# Nanobody substitutions at a basic, proline-rich site on a ProQ/FinO protein

This site on a bacterial ProQ/FinO domain-containing protein poses a mixed chemical problem. An N-terminal stretch rich in proline and isoleucine offers nonpolar surface and exposed backbone, while lysines and arginines, in that stretch and on nearby helices, are costly to shield from water.

Target sequence: MKVKIPTPPIPPKKRLPLDEAISQITTFWPSLFPENQLRPMKIGIQQDMWQEVKEKGFTISRRRLRACLGSIGYHADYRALIQLGAFRYDKDGQIVGEVTQADVEDNLQRLARRNKENI

Starting nanobody (VHH): QVQLVETGGGLVQPGGSLRLSCTASGYRDDDIQDNWVRQAPGKGLEWLSGIWDNGDQKYYVDSVKGRFTISRDNAKNTLYLQMNSLQPDDTAVYFCASQVFPENGELEDYWGQGTQVTVSS

Co-folded model of the target and the binder:
Amino acid sequence: MKVKIPTPPIPPKKRLPLDEAISQITTFWPSLFPENQLRPMKIGIQQDMWQEVKEKGFTISRRRLRACLGSIGYHADYRALIQLGAFRYDKDGQIVGEVTQADVEDNLQRLARRNKENI
Amino acid sequence: QVQLVETGGGLVQPGGSLRLSCTASGYRDDDIQDNWVRQAPGKGLEWLSGIWDNGDQKYYVDSVKGRFTISRDNAKNTLYLQMNSLQPDDTAVYFCASQVFPENGELEDYWGQGTQVTVSS
């Protein structure tokens, strides 16, 4: 079925505070956000991080990791960094790409959706 | 790609109960809102209930509050709808449907095939 799901206005997903999310991430991956300063993340970084958690036995659950990254990715401070040509960083702080025009367009759609979600 | 499969439909007498299940495969580590939607004979789609993937934020249309309960078992990637006090007006095809919010890319809507629920004497 290709029809849009007829969802009513519902409250947005509850999210961790940004500073808590950053702090938990930088406990294990301090090079991603030096001095706890946000920068654009590698597409797919969650999978890389989860693999390292399993390999090294880090004391963060998959659910908690997802919650932290989701809070960061949703936050307006992060979305403001998604500008054409900005570097993307992996969990180890290495440049692995740049924000593309498609990423910028996706960011605009995400902002439009958030306006509908704010009641 | 996400695939959704509903089970648990059937024939039940008025006042009876059914539990619908929806098993998902192909989920990614994205934000997901799961929903139950029904379509009664000759009618449009009616949204019934939604739940965020955290399992805690649940919402219902007023007409089913107190009778229907949505839940998730994240370990099994399974969505449930417990339906109590069923009446003939609840007769419909019931669909599970997921809205997936990828980190990059457009919002994605996925639908199951539907399961028939018939409430009749």
């Amino acid at each position: 079925m290709k029809v849009k799901i007829p969802t009513p206005p519902i409250p947005p997903k509850k999210r961790l505070p940004l500073d808590e999310a950053i702090s938990q991430i930088t406990t294990f991956w301090p090079s991603l956000f030096p001095e706890n300063q946000l920068r654009p993340m590698k597409i797919g970084i969650q999978q890389d991080m989860w693999q390292e958690v399993k390999e090294k036995g880090f004391t963060i659950s998959r659910r908690r990791l997802r919650a932290c990254l989701g809070s960061i990715g949703y936050h307006a401070d992060y979305r403001a960094l998604i500008q054409l040509g900005a570097f993307r960083y992996d969990k180890d702080g290495q440049i692995v790409g740049e924000v593309t025009q498609a990423d910028v367009e996706d960011n605009l759609q995400r902002l439009a959706r958030r306006n509908k979600e704010n009641i | 790609q996400v695939q959704l499969v509903e089970t648990g439909g059937g024939l039940v007498q008025p006042g009876g109960s059914l539990r619908l299940s929806c098993t998902a495969s192909g989920y990614r580590d994205d934000d997901i809102q799961d929903n139950w939607v029904r379509q009664a004979p000759g009618k449009g789609l009616e949204w019934l209930s939604g739940i965020w993937d955290n399992g805690d934020q649940k919402y219902y249309v007023d007409s089913v509050k107190g009778r229907f309960t949505i839940s998730r078992d994240n370990a099994k990637n399974t969505l449930y709808l417990q339906m109590n006090s069923l009446q003939p007006d609840d007769t419909a095809v019931y669909f599970c449907a997921s809205q997936v919010f990828p980190e990059n890319g457009e919002l994605e809507d996925y639908w199951g095939q539907g399961t028939q629920v018939t409430v009749s004497s």

All structures and binding effects described here come from computation, and none is an experimental result. Numbering is sequential along each chain rather than by an antibody scheme. Each candidate is made from, and compared with, the baseline, meaning the best design so far.

## 1. D53R+N54L

With D53R+N54L in CDR2, the modelled interaction gets much weaker. In the baseline, binder Asp53 forms salt bridges with target Lys13 and Arg66, and the binder backbone at Asn54 hydrogen-bonds to target Arg63. The candidate cannot be placed reliably. Charge repulsion from the new arginine is a likely cause, though the two substitutions are not separated.

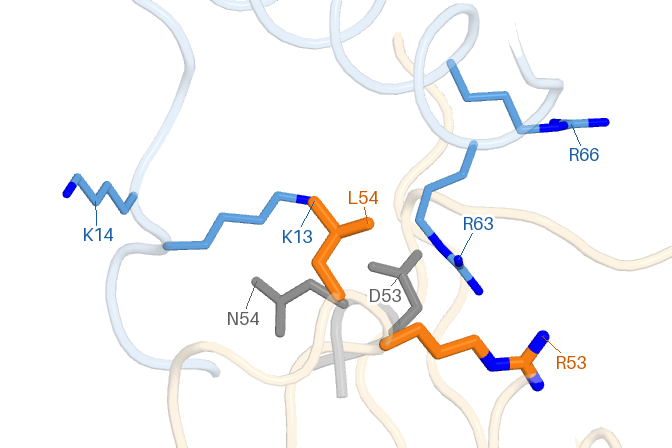
D53R+N54L near target Lys13, Lys14, Arg63 and Arg66, with old side chains gray, new ones orange and target residues blue. These views use one predicted model apiece and draw its polar contacts as dashes; the description keeps to bonds found in a majority of the models.

## 2. P102L

P102L in CDR3 is predicted to be damaging. Binder Pro102 has no consistent target partner, and the leucine variant yields no dependable complex, so contacts do not explain the result. Proline's ring may help hold the loop in shape.

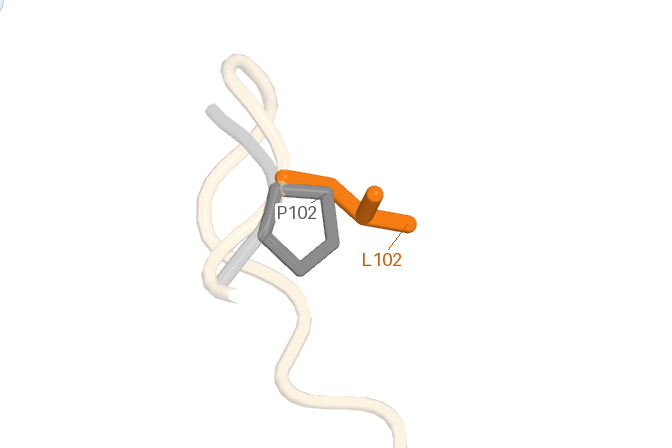
P102L, with no target residue near enough to draw.

## 3. E103D+D109I

The CDR3 pair E103D+D109I is predicted to bind far more weakly. Binder Glu103 only grazes target Arg110, whereas binder Asp109 rests against target Ile5 and hydrogen-bonds to its backbone. The new binding geometry is uncertain. An isoleucine side chain cannot make that bond, but either substitution could contribute.

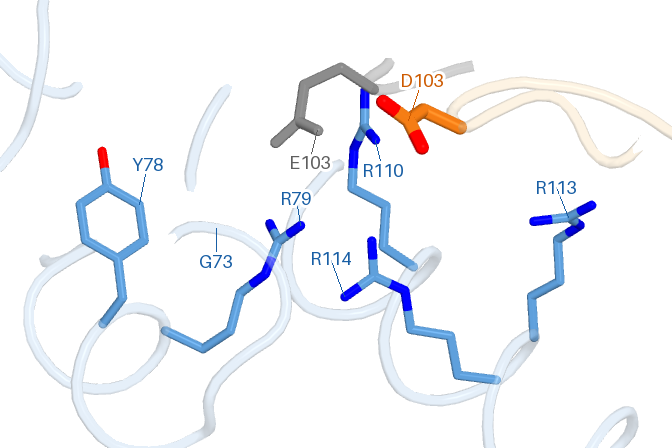
E103D with target Gly73, Tyr78, Arg79, Arg110, Arg113 and Arg114.

## 4. Q33Y

Q33Y in CDR1 is predicted to be advantageous and enters the baseline. Where glutamine meets only target Ile10, tyrosine also reaches target Thr7. Binder Asn35 and Gln99 gain hydrogen bonds to that threonine, although binder Tyr59 loses contact with target Ile10. The ring plausibly helps seat the N-terminal stretch.

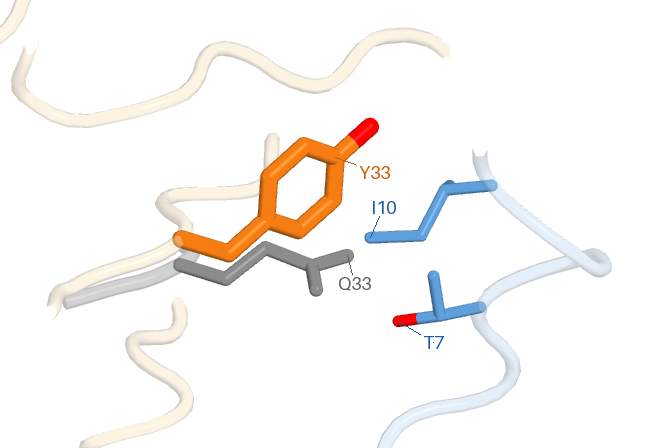
Q33Y beside target Thr7 and Ile10.

## 5. P102I

P102I weakens the modelled interaction. In this baseline the backbone of binder Pro102 hydrogen-bonds to target Arg110; with isoleucine, no trustworthy arrangement emerges. Since leucine also fares poorly, proline's backbone constraint probably matters more than its nonpolar character.

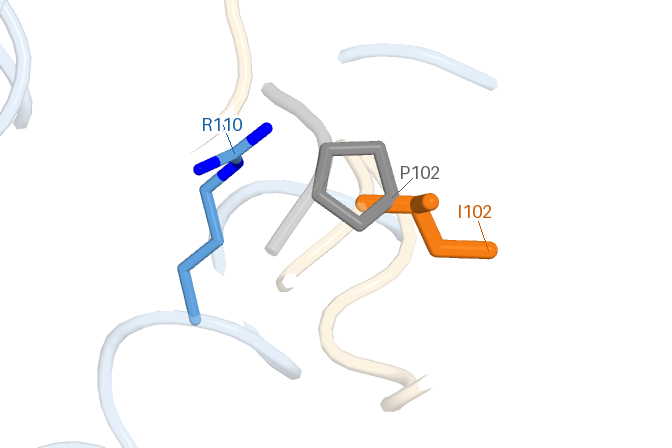
P102I beside target Arg110.

## 6. Y33L+N104F

Y33L+N104F is predicted to bind much more tightly, and both substitutions carry forward. Binder Leu33 keeps target Ile10 but gives up Thr7. In CDR3, binder Asn104 lies against target Asp106, and phenylalanine extends that contact to target Asp103.

Elsewhere, binder Leu45 and Trp111 gain packing with target Met1, binder Tyr59 regains target Ile10, and binder Asn35 loses its bond to target Thr7. Aliphatic packing and broader helix coverage could both help, so the credit belongs to the pair.

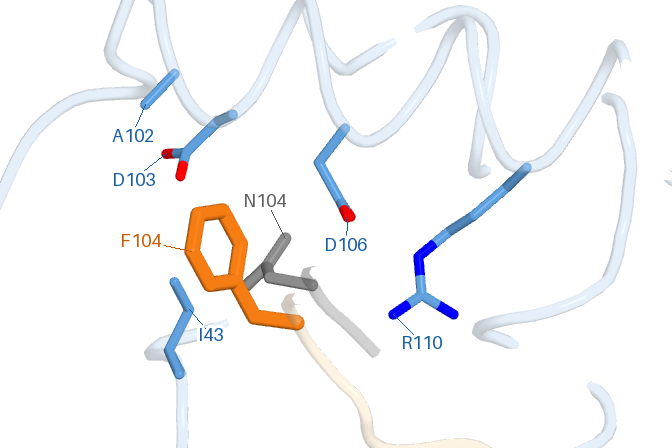
N104F among target Ile43, Ala102, Asp103, Asp106 and Arg110.

## 7. F104E

The modelled interaction gets weaker with F104E. Phenylalanine covers target Asp103 and Asp106, while glutamate merely brushes target Ile43, Asp106 and Arg110. Lost ring packing and a negative charge near the aspartates are both plausible causes.

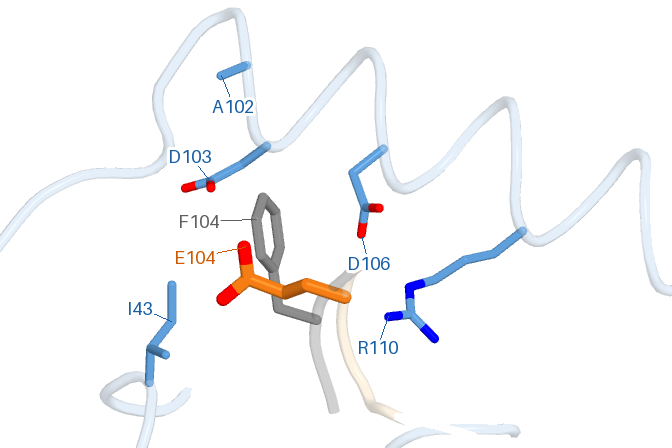
F104E among target Ile43, Ala102, Asp103, Asp106 and Arg110.

## 8. S98D

S98D, early in CDR3, is predicted to be severely damaging. Both side chains only skim target Ile5, so direct contact explains little. Binder Leu45 loses target Met1 and Val3, while binder Trp47 and Asn54 gain target Ile10 and Lys13, respectively. The added charge may disturb the base of the loop.

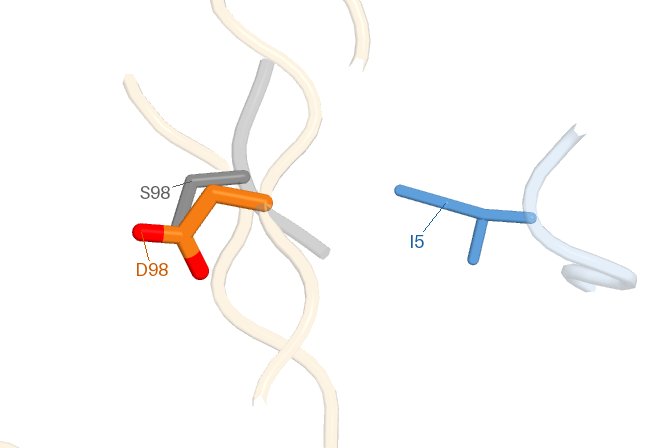
S98D near target Ile5.

## 9. D29T

Predicted binding falls sharply with D29T in CDR1. Binder Asp29 contacts target Gln46 and forms a salt bridge with target Arg62; threonine just grazes target Arg66. Binder Pro102 and Gly105 also lose backbone hydrogen bonds, and a new salt bridge from binder Glu103 to target Arg110 does not appear to compensate. The charge at position 29 seems important.

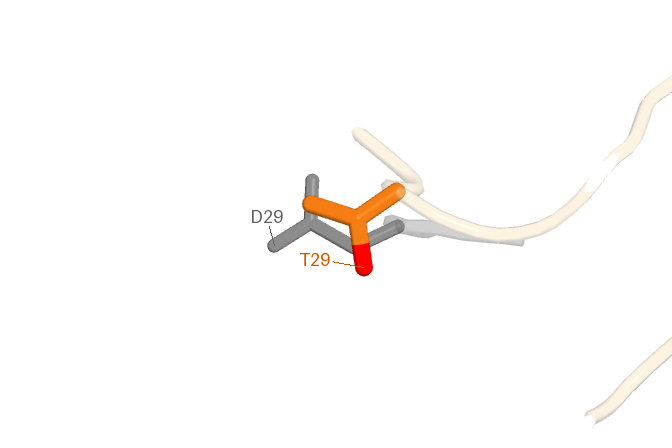
D29T, with the old binder overlaid on the new pose and no target residue near enough to draw.

## 10. D109T

D109T makes the modelled interaction much weaker. Threonine still touches target Ile5 but lacks the aspartate's hydrogen bond to its backbone. Binder Leu45 and Trp111 lose packing with target Met1, and a contact with target Val3 shifts from the former to the latter. The aspartate may help align the target's N-terminus on the framework.

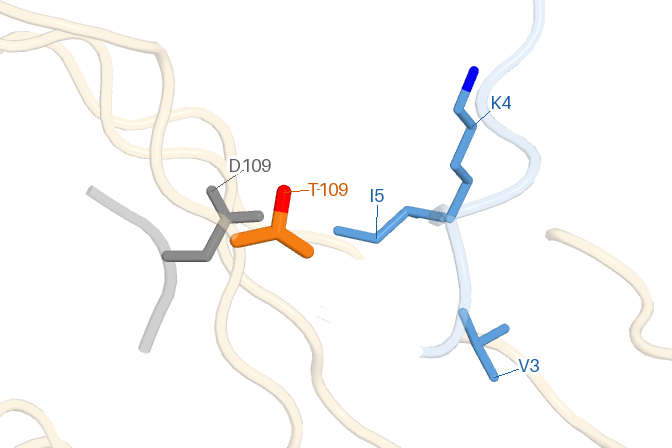
D109T beside target Val3, Lys4 and Ile5.

## 11. N35Q+Y110T

Together, N35Q+Y110T are predicted to be strongly damaging. In CDR1, binder Gln35 trades the asparagine's contact with target Ile5 for packing and a hydrogen bond at target Thr7. Binder position 110, in CDR3, stays marginal to target Ile5. Binder Leu45, Trp47 and Gly105 lose contacts with target Val3, Thr7 and Asp106, respectively, suggesting a wider shift that neither substitution can be singled out for.

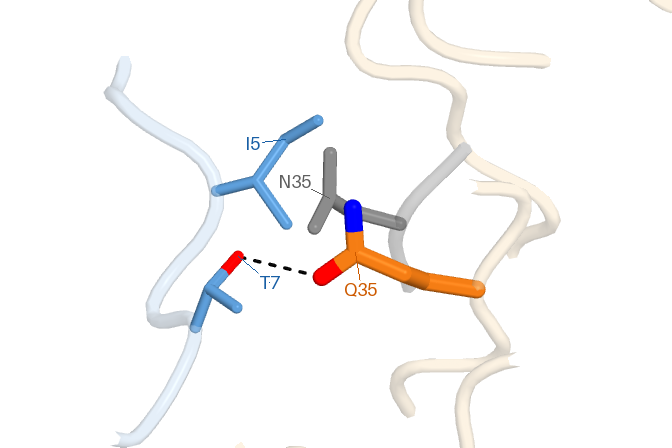
N35Q beside target Ile5 and Thr7.

## 12. N54Y

The N54Y candidate is predicted to bind far more weakly. Binder Asn54 sits at the fringe of target Lys13, Lys14 and Arg63. Tyrosine presses against target Lys13, Arg63 and Ala67 and hydrogen-bonds to the Ala67 backbone, while binder Trp52 loses target Pro12. The added contacts do not explain the decline; the ring may displace neighboring CDR2 residues.

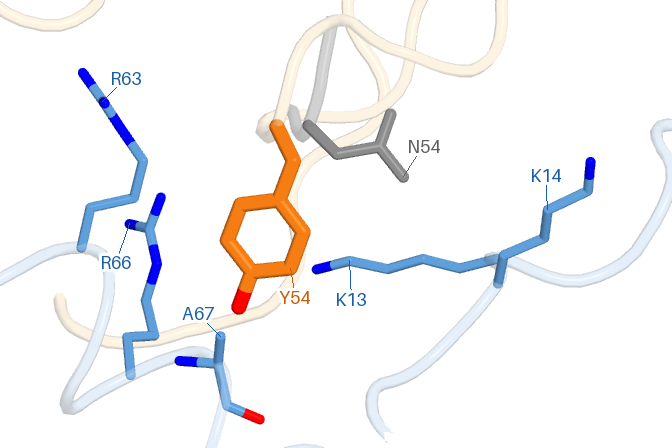
N54Y among target Lys13, Lys14, Arg63, Arg66 and Ala67.

## 13. D29Q+L33M

D29Q+L33M greatly weakens the modelled interaction. Binder Met33 preserves the leucine's contact with target Ile10. Binder Gln29, however, loses target Gln46 and the Arg62 salt bridge, only brushing target Gln47 and Arg66. The resemblance to D29T points toward the missing charge, without excluding a cost from methionine.

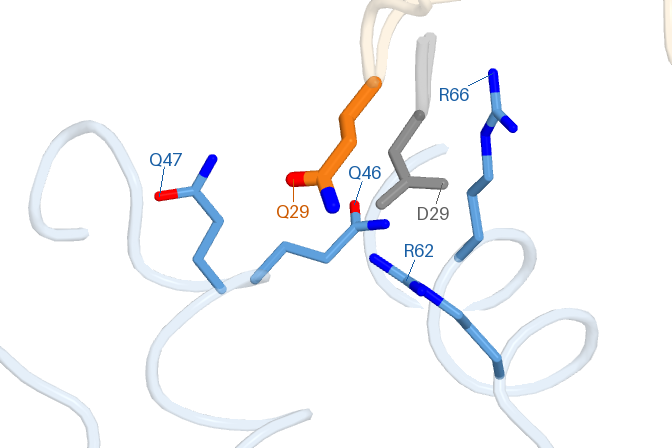
D29Q near target Gln46, Gln47, Arg62 and Arg66.

## 14. E103V

E103V is predicted to be damaging. Binder Glu103 lies against target Ile43, hydrogen-bonds to the target Gly44 backbone, and reaches target Arg110 through its own backbone. Valine instead meets target Gly73 and Tyr74, with backbone bonds to target Tyr74 and Arg79. Framework packing with target Met1 is lost too. Glutamate may hold CDR3 in a more favorable position.

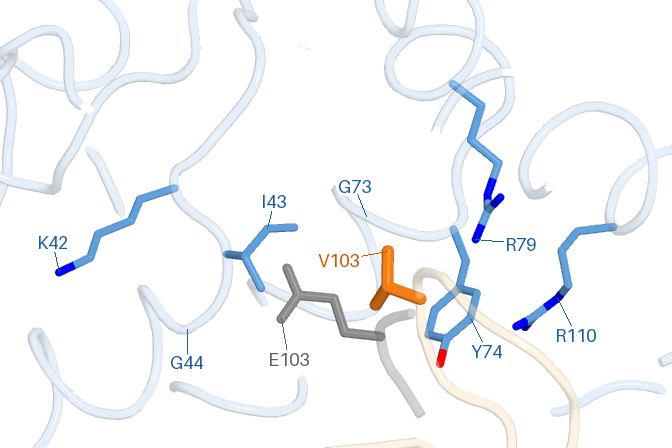
E103V with target Lys42, Ile43, Gly44, Gly73, Tyr74, Arg79 and Arg110.

## 15. G105V

With G105V in CDR3, the modelled interaction gets far weaker. The glycine backbone hydrogen-bonds to target Asp106, whereas valine finds no lasting partner, and binder Pro102 loses its bond to target Arg110. A branched side chain probably obstructs a turn that glycine permits.

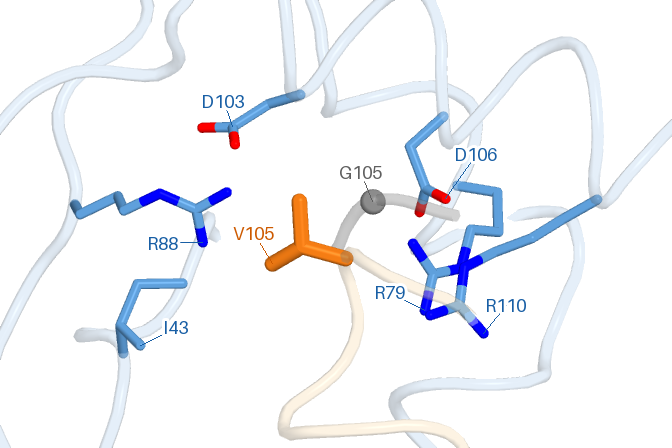
G105V, with the old binder overlaid on the new pose, near target Ile43, Asp103, Asp106 and Arg110.

## 16. F101L

F101L in CDR3 is predicted to bind more tightly and joins the baseline. Phenylalanine has no stable target contact, but leucine nestles against target Arg110 and Ile119. Binder Asp31 also reaches target Ile119, and binder Asp29 and Asn35 gain hydrogen bonds to target Gln46 and Thr7, respectively. The smaller side chain may fit where the ring cannot.

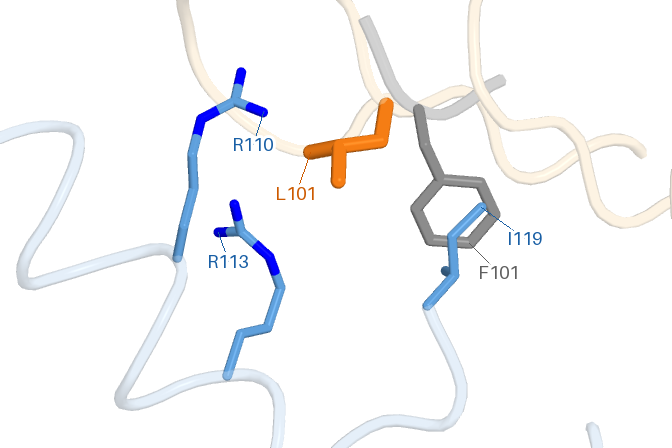
F101L near target Arg110, Arg113 and Ile119.

## 17. D109I

On its own, D109I is predicted to be highly damaging. Binder Asp109 now contacts target Ile5 without the earlier hydrogen bond, yet the isoleucine variant has no reliable placement. That bond therefore cannot be the whole explanation. Isoleucine and threonine both remove a charge and branch near the backbone, and either feature could unsettle the end of CDR3.

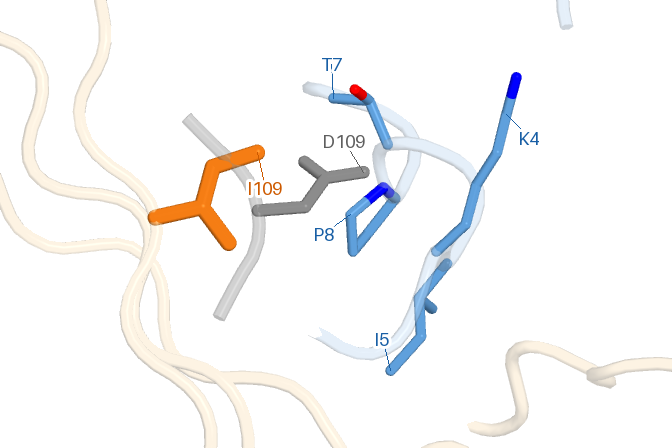
D109I near target Lys4, Ile5, Thr7 and Pro8.

## 18. L107Y

L107Y in CDR3 is predicted to bind more weakly. Leucine touches target Arg113 and Ile119, while tyrosine keeps only Arg113. Binder Asp31, Asn35 and Trp52 also lose contacts with target Ile119, Thr7 and Ile10, respectively. The larger ring seems a poorer fit beside the target's C-terminus.

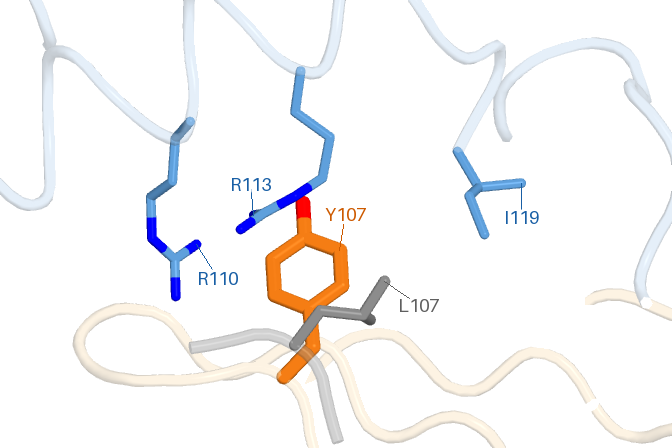
L107Y near target Arg110, Arg113 and Ile119.

## What the target wants from a binder

The best design is candidate 16, which carries Q33L+F101L+N104F relative to the start. It is predicted to bind much more tightly than the starting nanobody, with a confidently modelled interface.

Final sequence: QVQLVETGGGLVQPGGSLRLSCTASGYRDDDILDNWVRQAPGKGLEWLSGIWDNGDQKYYVDSVKGRFTISRDNAKNTLYLQMNSLQPDDTAVYFCASQVLPEFGELEDYWGQGTQVTVSS

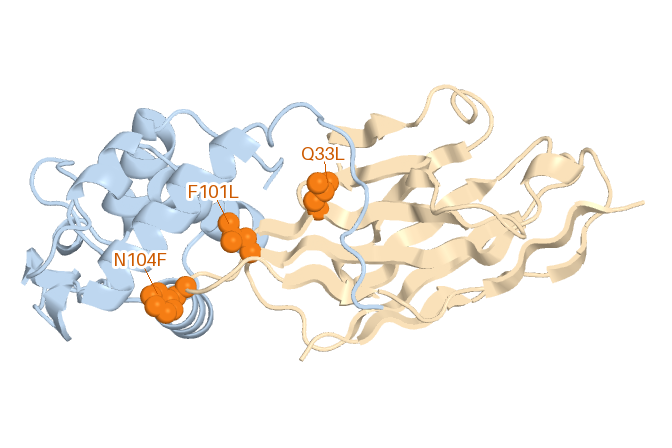
The final complex, with the target pale blue, the binder pale orange and the substituted side chains as orange spheres.

Along the target's N-terminal stretch, the predictions favor a largely nonpolar surface: binder Leu33, Val37, Leu45, Trp47, Trp52, Tyr59 and Trp111. Binder Asn35 and Gln99 add hydrogen bonds to target Thr7, and aspartate is preferred at binder position 109. The basic patch is matched by carboxylates, with binder Asp29, Asp31, Asp53 and Asp56 engaging target Lys13, Arg15, Arg62, Arg63 and Arg66.

In CDR3, the models prefer leucine to the aromatic residues tried at 101 and 107, beside target Ile119. They also favor binder Glu103 and Phe104, flanked by Pro102 and Gly105, which probably shape the loop.

The predictions argue against neutralizing binder Asp29, adding acids at 98 or 104, placing tyrosine at 54, replacing Pro102, or putting β-branched residues at 103, 105 or 109. Charge reversal at 53 also looks unfavorable, though it is tested only in a pair. Extra contacts alone do not ensure tighter predicted binding.